# Recognizing a tyrosine and its flanking helices on a tail fiber assembly protein

A tyrosine stands near the end of a helix in the tail fiber assembly protein of Salmonella enterica, offering a ring to pack against and a hydroxyl for hydrogen bonding. Beside it runs a helical surface of aliphatic, polar and charged side chains, the site addressed here by a 70-residue minibinder. The structures and binding effects described, however plausible, are computed predictions and not measurements.

Target sequence: MSYHHGMPFDPQNTDVKETDQFGRKYATRYCTGTGQRDVFPSPIHATEAARIKAQEISVAVSQIVIVQTRLLTSPKDTELNKYLEDWRRYLLEMYDINPANAPQQVGLWPKKPTEV

Starting binder sequence: SADDERRRREMEEALEELIEAAEAKGDESALSLAKLALRLVRKPNENEPKEVFFPAIRRMIRFIRWLLRQ

Predicted structure:
Amino acid sequence: MSYHHGMPFDPQNTDVKETDQFGRKYATRYCTGTGQRDVFPSPIHATEAARIKAQEISVAVSQIVIVQTRLLTSPKDTELNKYLEDWRRYLLEMYDINPANAPQQVGLWPKKPTEV
Amino acid sequence: SADDERRRREMEEALEELIEAAEAKGDESALSLAKLALRLVRKPNENEPKEVFFPAIRRMIRFIRWLLRQ
């Protein structure tokens, strides 16, 4: 995958840039002539993949702690138990990522769990 | 490295003790979490980010100990 890089600063491009599930900002391009915005996610290369893997292992452990603590007061909450299970799976998937061969597109990485 | 292997073995031993303690108390949440942590520690991964992974497992161990005191 490629993205467009090196676009000059455009004063009309003042909108808040989107971030991906890992907190990386997308490169944005505002086409003044058409009024359209193009958002080009940057590829994830091996050094950044290693950083993301480390970050997301820590995030997953923190979320497991938080959700298990919430379950102490709502132990039979089916949706909360599923959310915990999703974070446990996410942790295992992130641990298995090989940064040297990690997907470069953010959309091919494990999906961060969302609470129902 | 020999230091990494020692740290890994220490975490395994701590988690094995926590599994026994969780079983004795019948605490299924603590047991399930300790088993998950042990599975990760036992799965060799030459690409693991040890600077984050070992502290993350240590945090899980501390949390499981806290659970078992409640």

The tyrosine is target Y95. The binder meets it with L40 from its second helix, F53 from its third, and the loop between them, while the third helix continues along the target toward L72. Each variant is built from and compared with the reference, the best design so far, which is initially the starting binder.

## The tyrosine site and the second helix

The annotation for L40->H + N45->M + L67->M is strongly affinity-reducing in prediction. In the reference, binder L40 lies against target L91, L92 and Y95, loop residue N45 hydrogen-bonds to the Y95 backbone, and L67 of the third helix touches target L72. The variant cannot be placed reliably on the target. A polar histidine may suit the hydrophobic patch poorly, but the three effects cannot be separated.

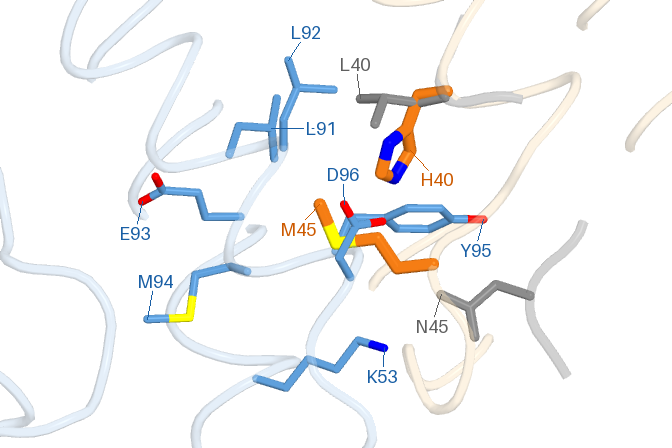
Binder N45->M and L40->H, laid onto the reference pose near target K53, L91, L92 and Y95, with old side chains gray, new ones orange and target residues blue. Each close-up shows one of several predicted models, with close polar atoms joined by dashes; the discussion ignores those that don't recur across predictions.

The takeaway for S29->N is that predicted binding deteriorates. Serine and asparagine alike only graze target Q68 from the second helix, but binder L33 loses its packing against target I64. The larger amide may disturb how this end of the helix sits, and serine stays.

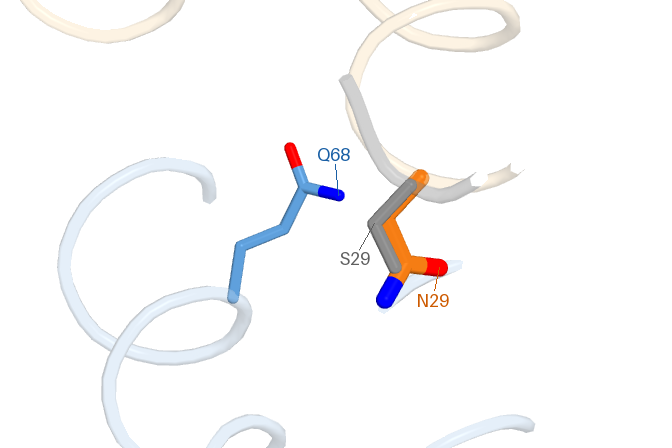
Binder S29->N beside target Q68.

L33->D improves predicted binding. The leucine, on the second helix, rests against target I64; the aspartate instead hydrogen-bonds to target Q68 and forms a salt bridge with R88. Binder S29 takes over from S32 in bonding to R88 and also engages Q68, while binder K43 loses a backbone hydrogen bond to target Y95. A carboxylate apparently complements this amide and arginine well enough to outweigh the losses. The variant becomes the reference.

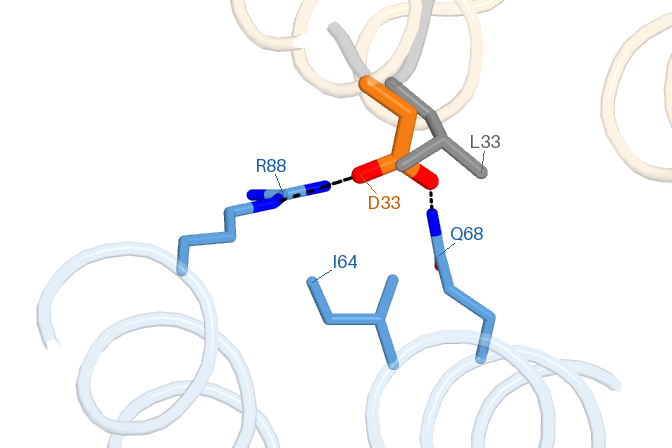
Binder L33->D among target I64, Q68 and R88.

## The aromatic residues of the third helix

Upon F53->M, the complex is expected to form less readily. Methionine keeps the phenylalanine's contact with target Y95 and adds target I57. However, binder E48 leaves Y95 for a salt bridge with target K53, and binder L40 loses target L92. A flexible chain may organize the tyrosine's surroundings less well than a rigid phenyl ring.

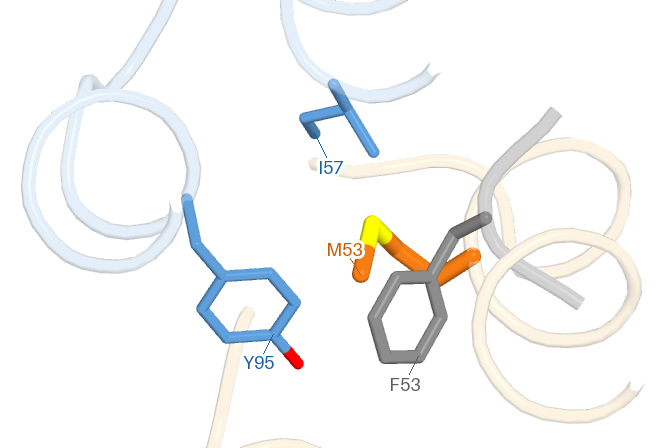
Binder F53->M with target I57 and Y95.

W66->I is annotated as affinity-reducing in the model. The tryptophan packs against target L72, whereas isoleucine finds no lasting partner, probably because it lacks the indole's reach. Farther away, packing is also lost between binder L40 and target L92, and between binder E48 and target Y95. Tryptophan is retained.

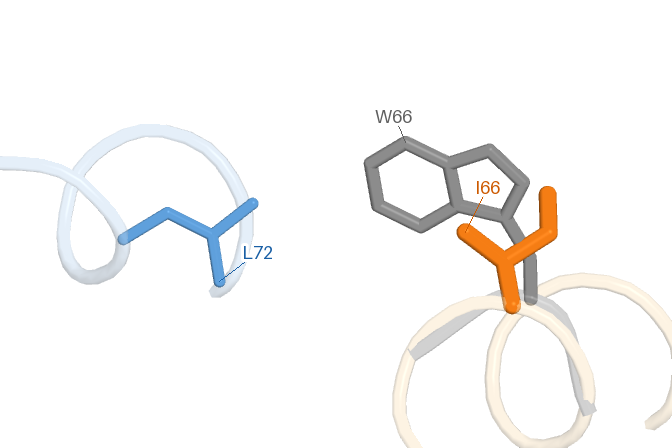
Binder W66->I near target L72.

For F53->L, the takeaway is that computed binding deteriorates. Leucine still touches target Y95, and binder K43 and R59 gain hydrogen bonds to target Y95 and S58, respectively. Yet binder E48 again trades its hydrogen bond to Y95 for a salt bridge with target K53, and binder P49 and R59 lose some packing. Together with the methionine result, this suggests that hydrophobicity alone cannot replace the shape of F53, which stays.

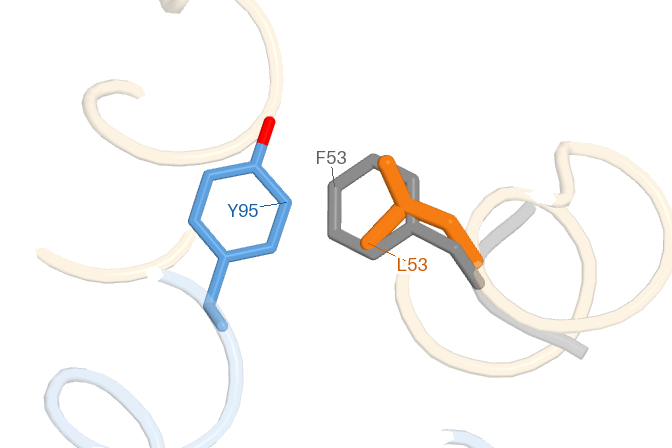
Binder F53->L beside target Y95.

## The connecting loop

E48->I strengthens predicted binding. The loop glutamate touches and hydrogen-bonds to target Y95; isoleucine gives up that bond but packs against target K53, I57 and Y95. Binder K43 regains its backbone bond to Y95, N45 bonds to target K53, and N47 meets target P99, although binder L40 and P49 lose some packing. The aliphatic stem of the lysine, the target isoleucine and the tyrosine ring seem to form a niche better filled by a nonpolar group. The new reference carries D33 and I48.

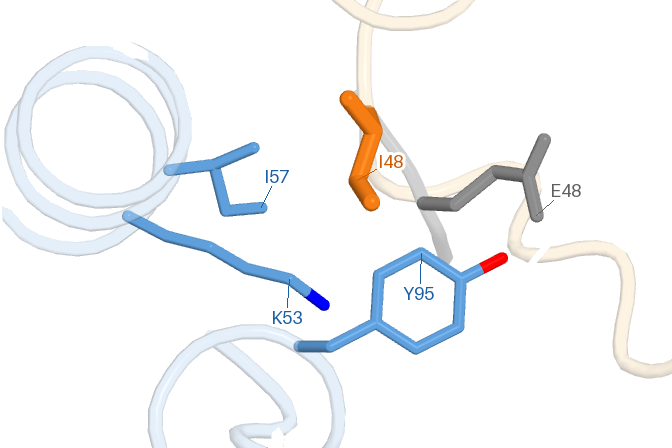
Binder E48->I among target K53, I57 and Y95.

Upon P49->Y, the modelled complex forms far less readily. The loop proline has no persistent target contact in the reference, while tyrosine reaches target A50, R51 and A54. Meanwhile binder I48 loses target I57, R59 loses target V61, and M60 exchanges target L91 for I64. Proline may hold the loop in a shape that seats its neighbours, a role that peripheral contacts cannot replace. It is kept.

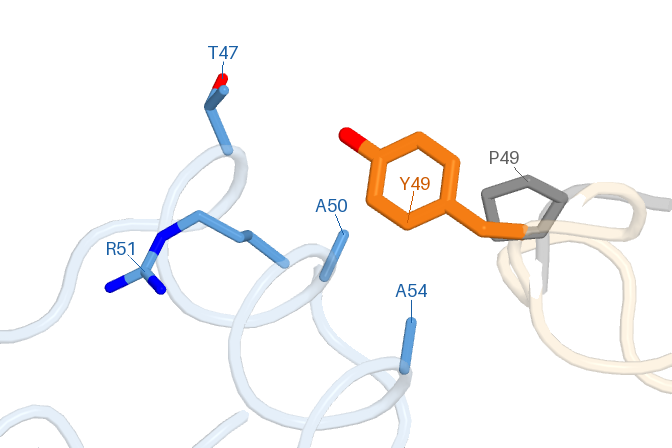
Binder P49->Y near target A50, R51 and A54.

## Along the helical face

The predicted annotation for A56->N + R59->H + F63->M, all on the third helix, is affinity-enhancing. Where alanine only brushes target I57 and V61, asparagine packs against S58 and V61 and hydrogen-bonds to S58. Histidine gives up the arginine's bond to target S62, keeps V61 and adds V65. Methionine retains the phenylalanine's contacts with target V65 and Q68 and adds I64.

Farther along, binder W66, L67 and Q70 gain contacts with target T69, Q68 and L72, respectively. The helix appears to fit more closely along its length, though no single substitution can be credited. All three pass into the reference.

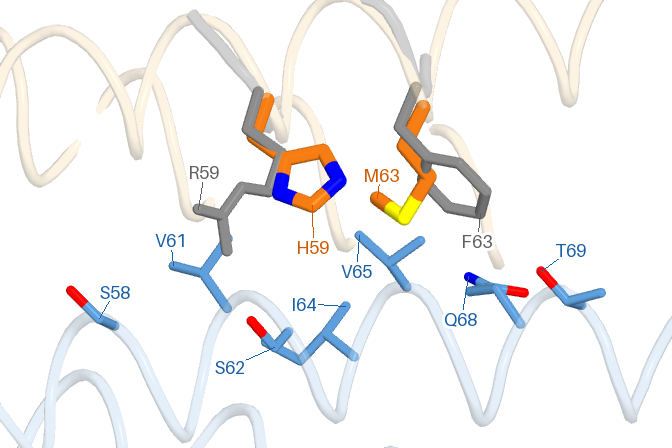
Binder F63->M and R59->H along target V61, S62, I64, V65 and Q68.

The takeaway for S29->R + F53->Y + L67->F is that predicted binding deteriorates sharply. No dependable bound arrangement emerges. The substitutions replace a serine bonded to target Q68 and R88, add a hydroxyl to the ring against target Y95, and enlarge a side chain resting on Q68. Repulsion between the new arginine and R88 is plausible, as is crowding, but neither is isolated. The reference stands.

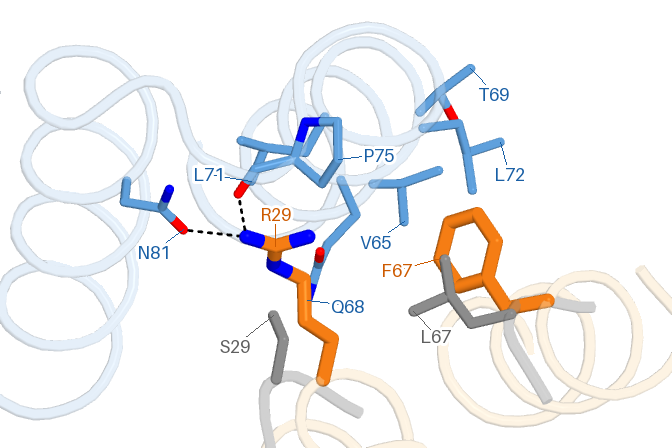
Binder S29->R and L67->F with target V65, Q68, L71 and L72.

## Around the tyrosine ring

I48->F has essentially no effect on predicted binding. Phenylalanine keeps target K53 and I57 but exchanges Y95 for A54, while binder N45 loses its bond to K53 and N47 parts from target P99. This loop position seems to accept nonpolar side chains of quite different shapes. The reference keeps isoleucine.

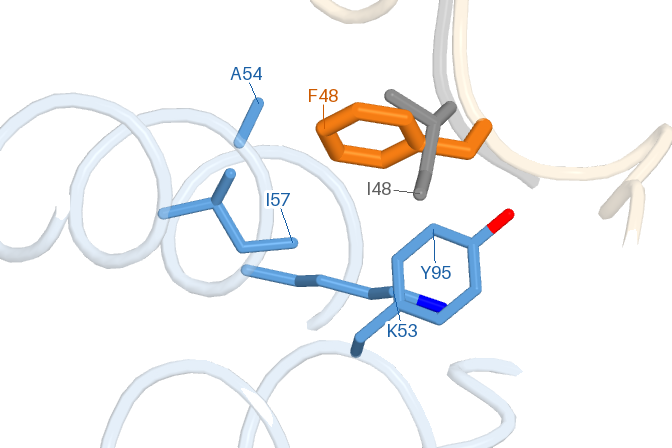
Binder I48->F among target K53, A54, I57 and Y95.

Upon N45->D, the complex is predicted to form about as readily. The loop asparagine hydrogen-bonds to target K53 and the backbone of Y95. Aspartate still packs against Y95 and makes a salt bridge with K53, but lacks the backbone bond. Gain and loss may roughly cancel, and asparagine remains.

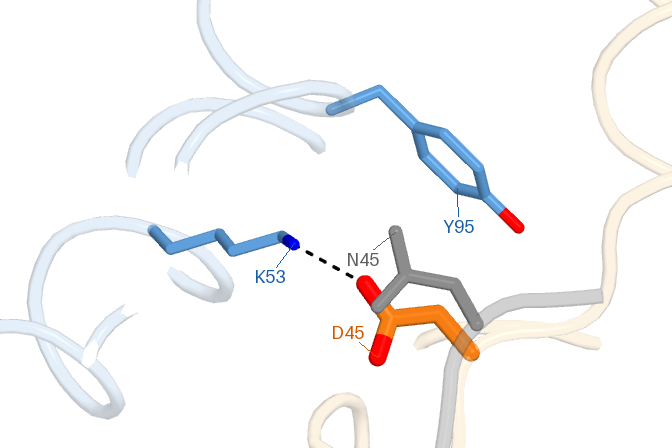
Binder N45->D with target K53 and Y95.

The computed annotation for L40->S is strongly affinity-reducing. From the second helix, leucine packs against target L91 and Y95 and makes a backbone hydrogen bond to Y95. With serine, the binder has no credible placement. Because this substitution stands alone, it points to a need for nonpolar bulk here, consistent with the earlier variant containing H40.

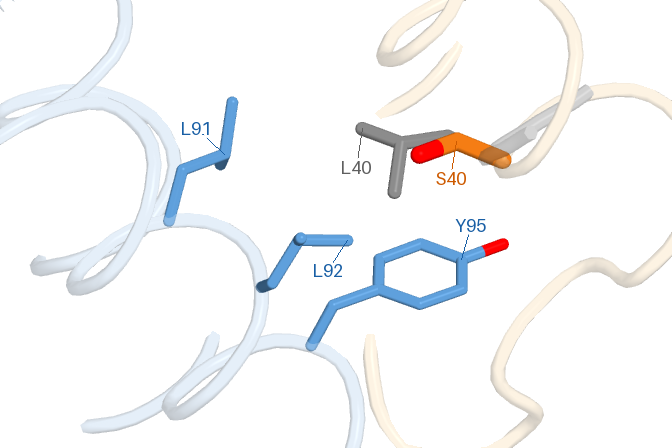
Binder L40->S, laid onto the reference pose beside target L91, L92 and Y95.

## The middle and edges of the interface

For V52->A + M60->W + L67->Q, the takeaway is a steep fall in predicted binding. In the reference's third helix, V52 touches target A54, M60 spans target V61 and L91, and L67 meets target Q68. The variant's position on the target is uncertain. Tryptophan may be too large between the two target helices, but the reduced hydrophobic surface at the other positions could also matter. None is kept.

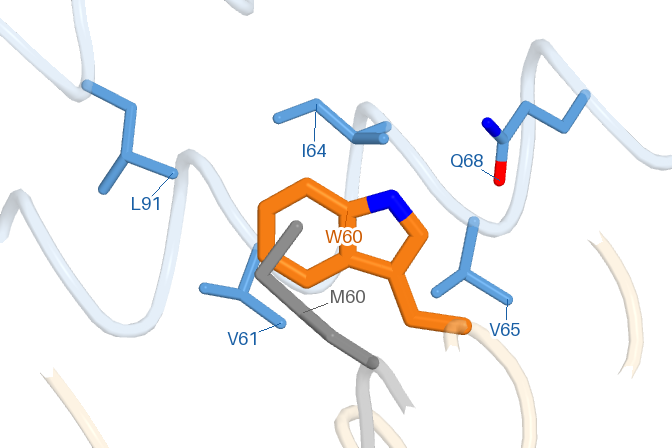
Binder M60->W among target V61, I64, V65, Q68 and L91.

P44->I + N56->H + Q70->M greatly weakens predicted binding. Histidine preserves the asparagine's packing against target S58 and V61 but not its hydrogen bond to S58. The loop proline's glancing contact with target Y95 and the terminal glutamine's packing against target L72 have no steady replacements. Binder N45 also loses its bond to target K53, and V52 loses target A54. The losses are too dispersed to assign to one substitution, and the reference is unchanged.

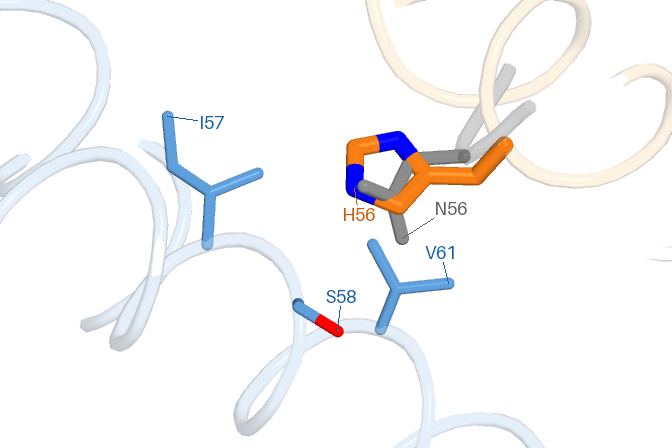
Binder N56->H beside target I57, S58 and V61.

Upon N45->E + I48->E + M63->F, the complex is expected to form much less readily. The binder adopts a different pose, in which neither glutamate holds on to the target, whereas N45 and I48 both engage target K53 and Y95 in the reference. Phenylalanine touches target I66 in place of the methionine's I64, V65 and Q68. Binder E48 and F63 both occur in the starting pose, so the shift may reflect E45 or the combination, perhaps through excess negative charge in the loop. The variant is set aside.

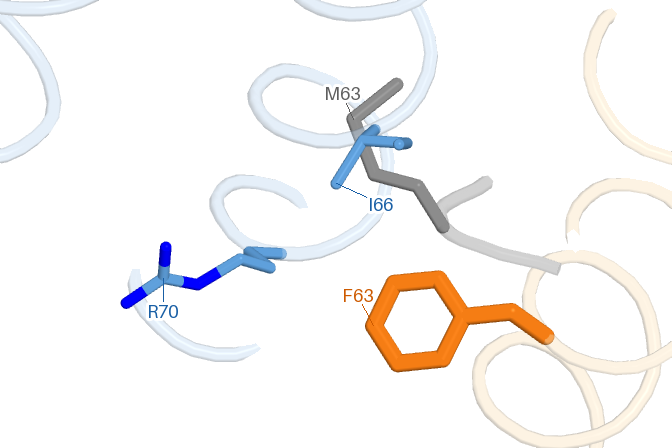
Binder M63->F near target I66 and R70, with the old binder laid onto the new pose.

D33->E + N47->E + L67->E is annotated as strongly affinity-reducing in prediction. In the reference, binder D33 bonds to target Q68 and R88, N47 lies against target P99, and L67 against Q68. The variant yields no trustworthy complex, so contacts cannot identify the cause. Glutamate may be too long at binder position 33, or the added charges may be costly to desolvate. The reference holds.

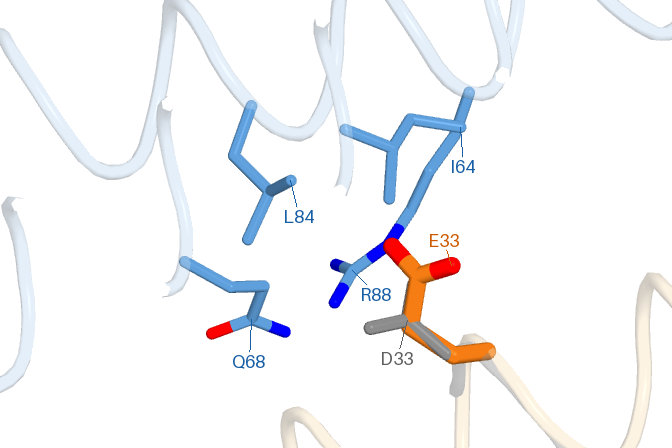
Binder D33->E, laid onto the reference pose among target I64, Q68, L84 and R88.

The takeaway for P49->T is that modelled binding deteriorates greatly. Proline only skims target A54 and threonine makes no stable contact, yet the binder's pose changes. Direct contacts do not explain this. As with tyrosine at this position, the likely loss is proline's restraint on the loop backbone, and proline stays.

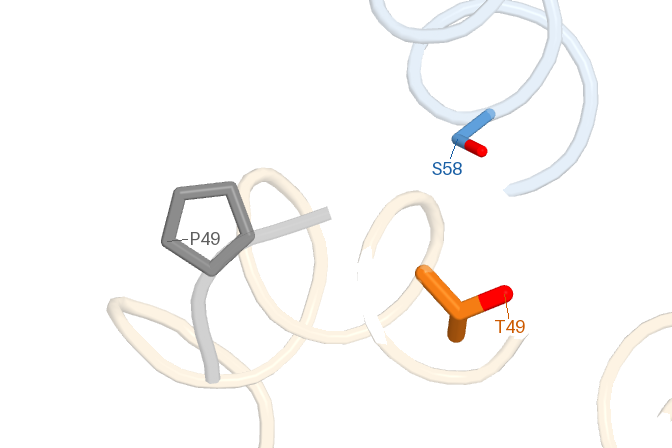
Binder P49->T with target S58, the old binder laid onto the new pose.

## What the site asks of a binder

The best design overall carries L33->D + E48->I + A56->N + R59->H + F63->M. It is predicted to bind far better than the starting binder, and its interface is modelled with confidence.

Final binder sequence: SADDERRRREMEEALEELIEAAEAKGDESALSDAKLALRLVRKPNENIPKEVFFPNIRHMIRMIRWLLRQ

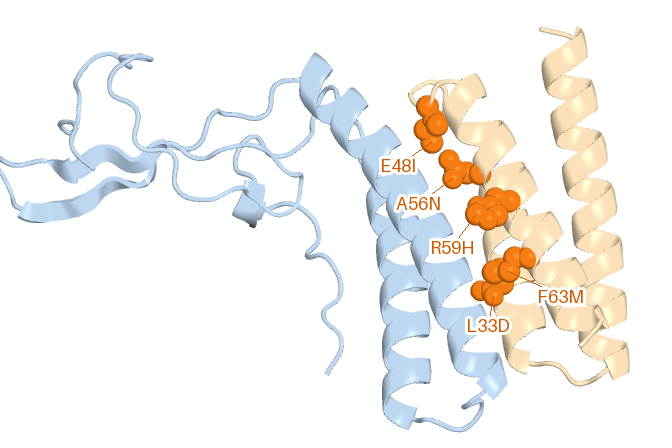
The whole final complex, with the target pale blue, the binder pale orange and side chains that differ from the start as orange spheres.

The predictions favor a nonpolar enclosure for target Y95: leucine at binder position 40, phenylalanine at 53, and isoleucine or phenylalanine at 48 to cover neighbouring target K53 and I57. Binder position 45 can engage K53 with either asparagine or aspartate. At target Q68 and R88, they favor short polar partners, binder D33 and S29. Along the target helix from S58 to L72, they favor binder N56, H59 and M63 as a set, alongside the retained M60 and a large aromatic side chain at 66.

They argue against a small polar residue at binder position 40, methionine or leucine at 53, asparagine at 29, isoleucine at 66, and several new glutamates at once. They also favor keeping binder P49, which hardly meets the target but appears to shape the loop that does.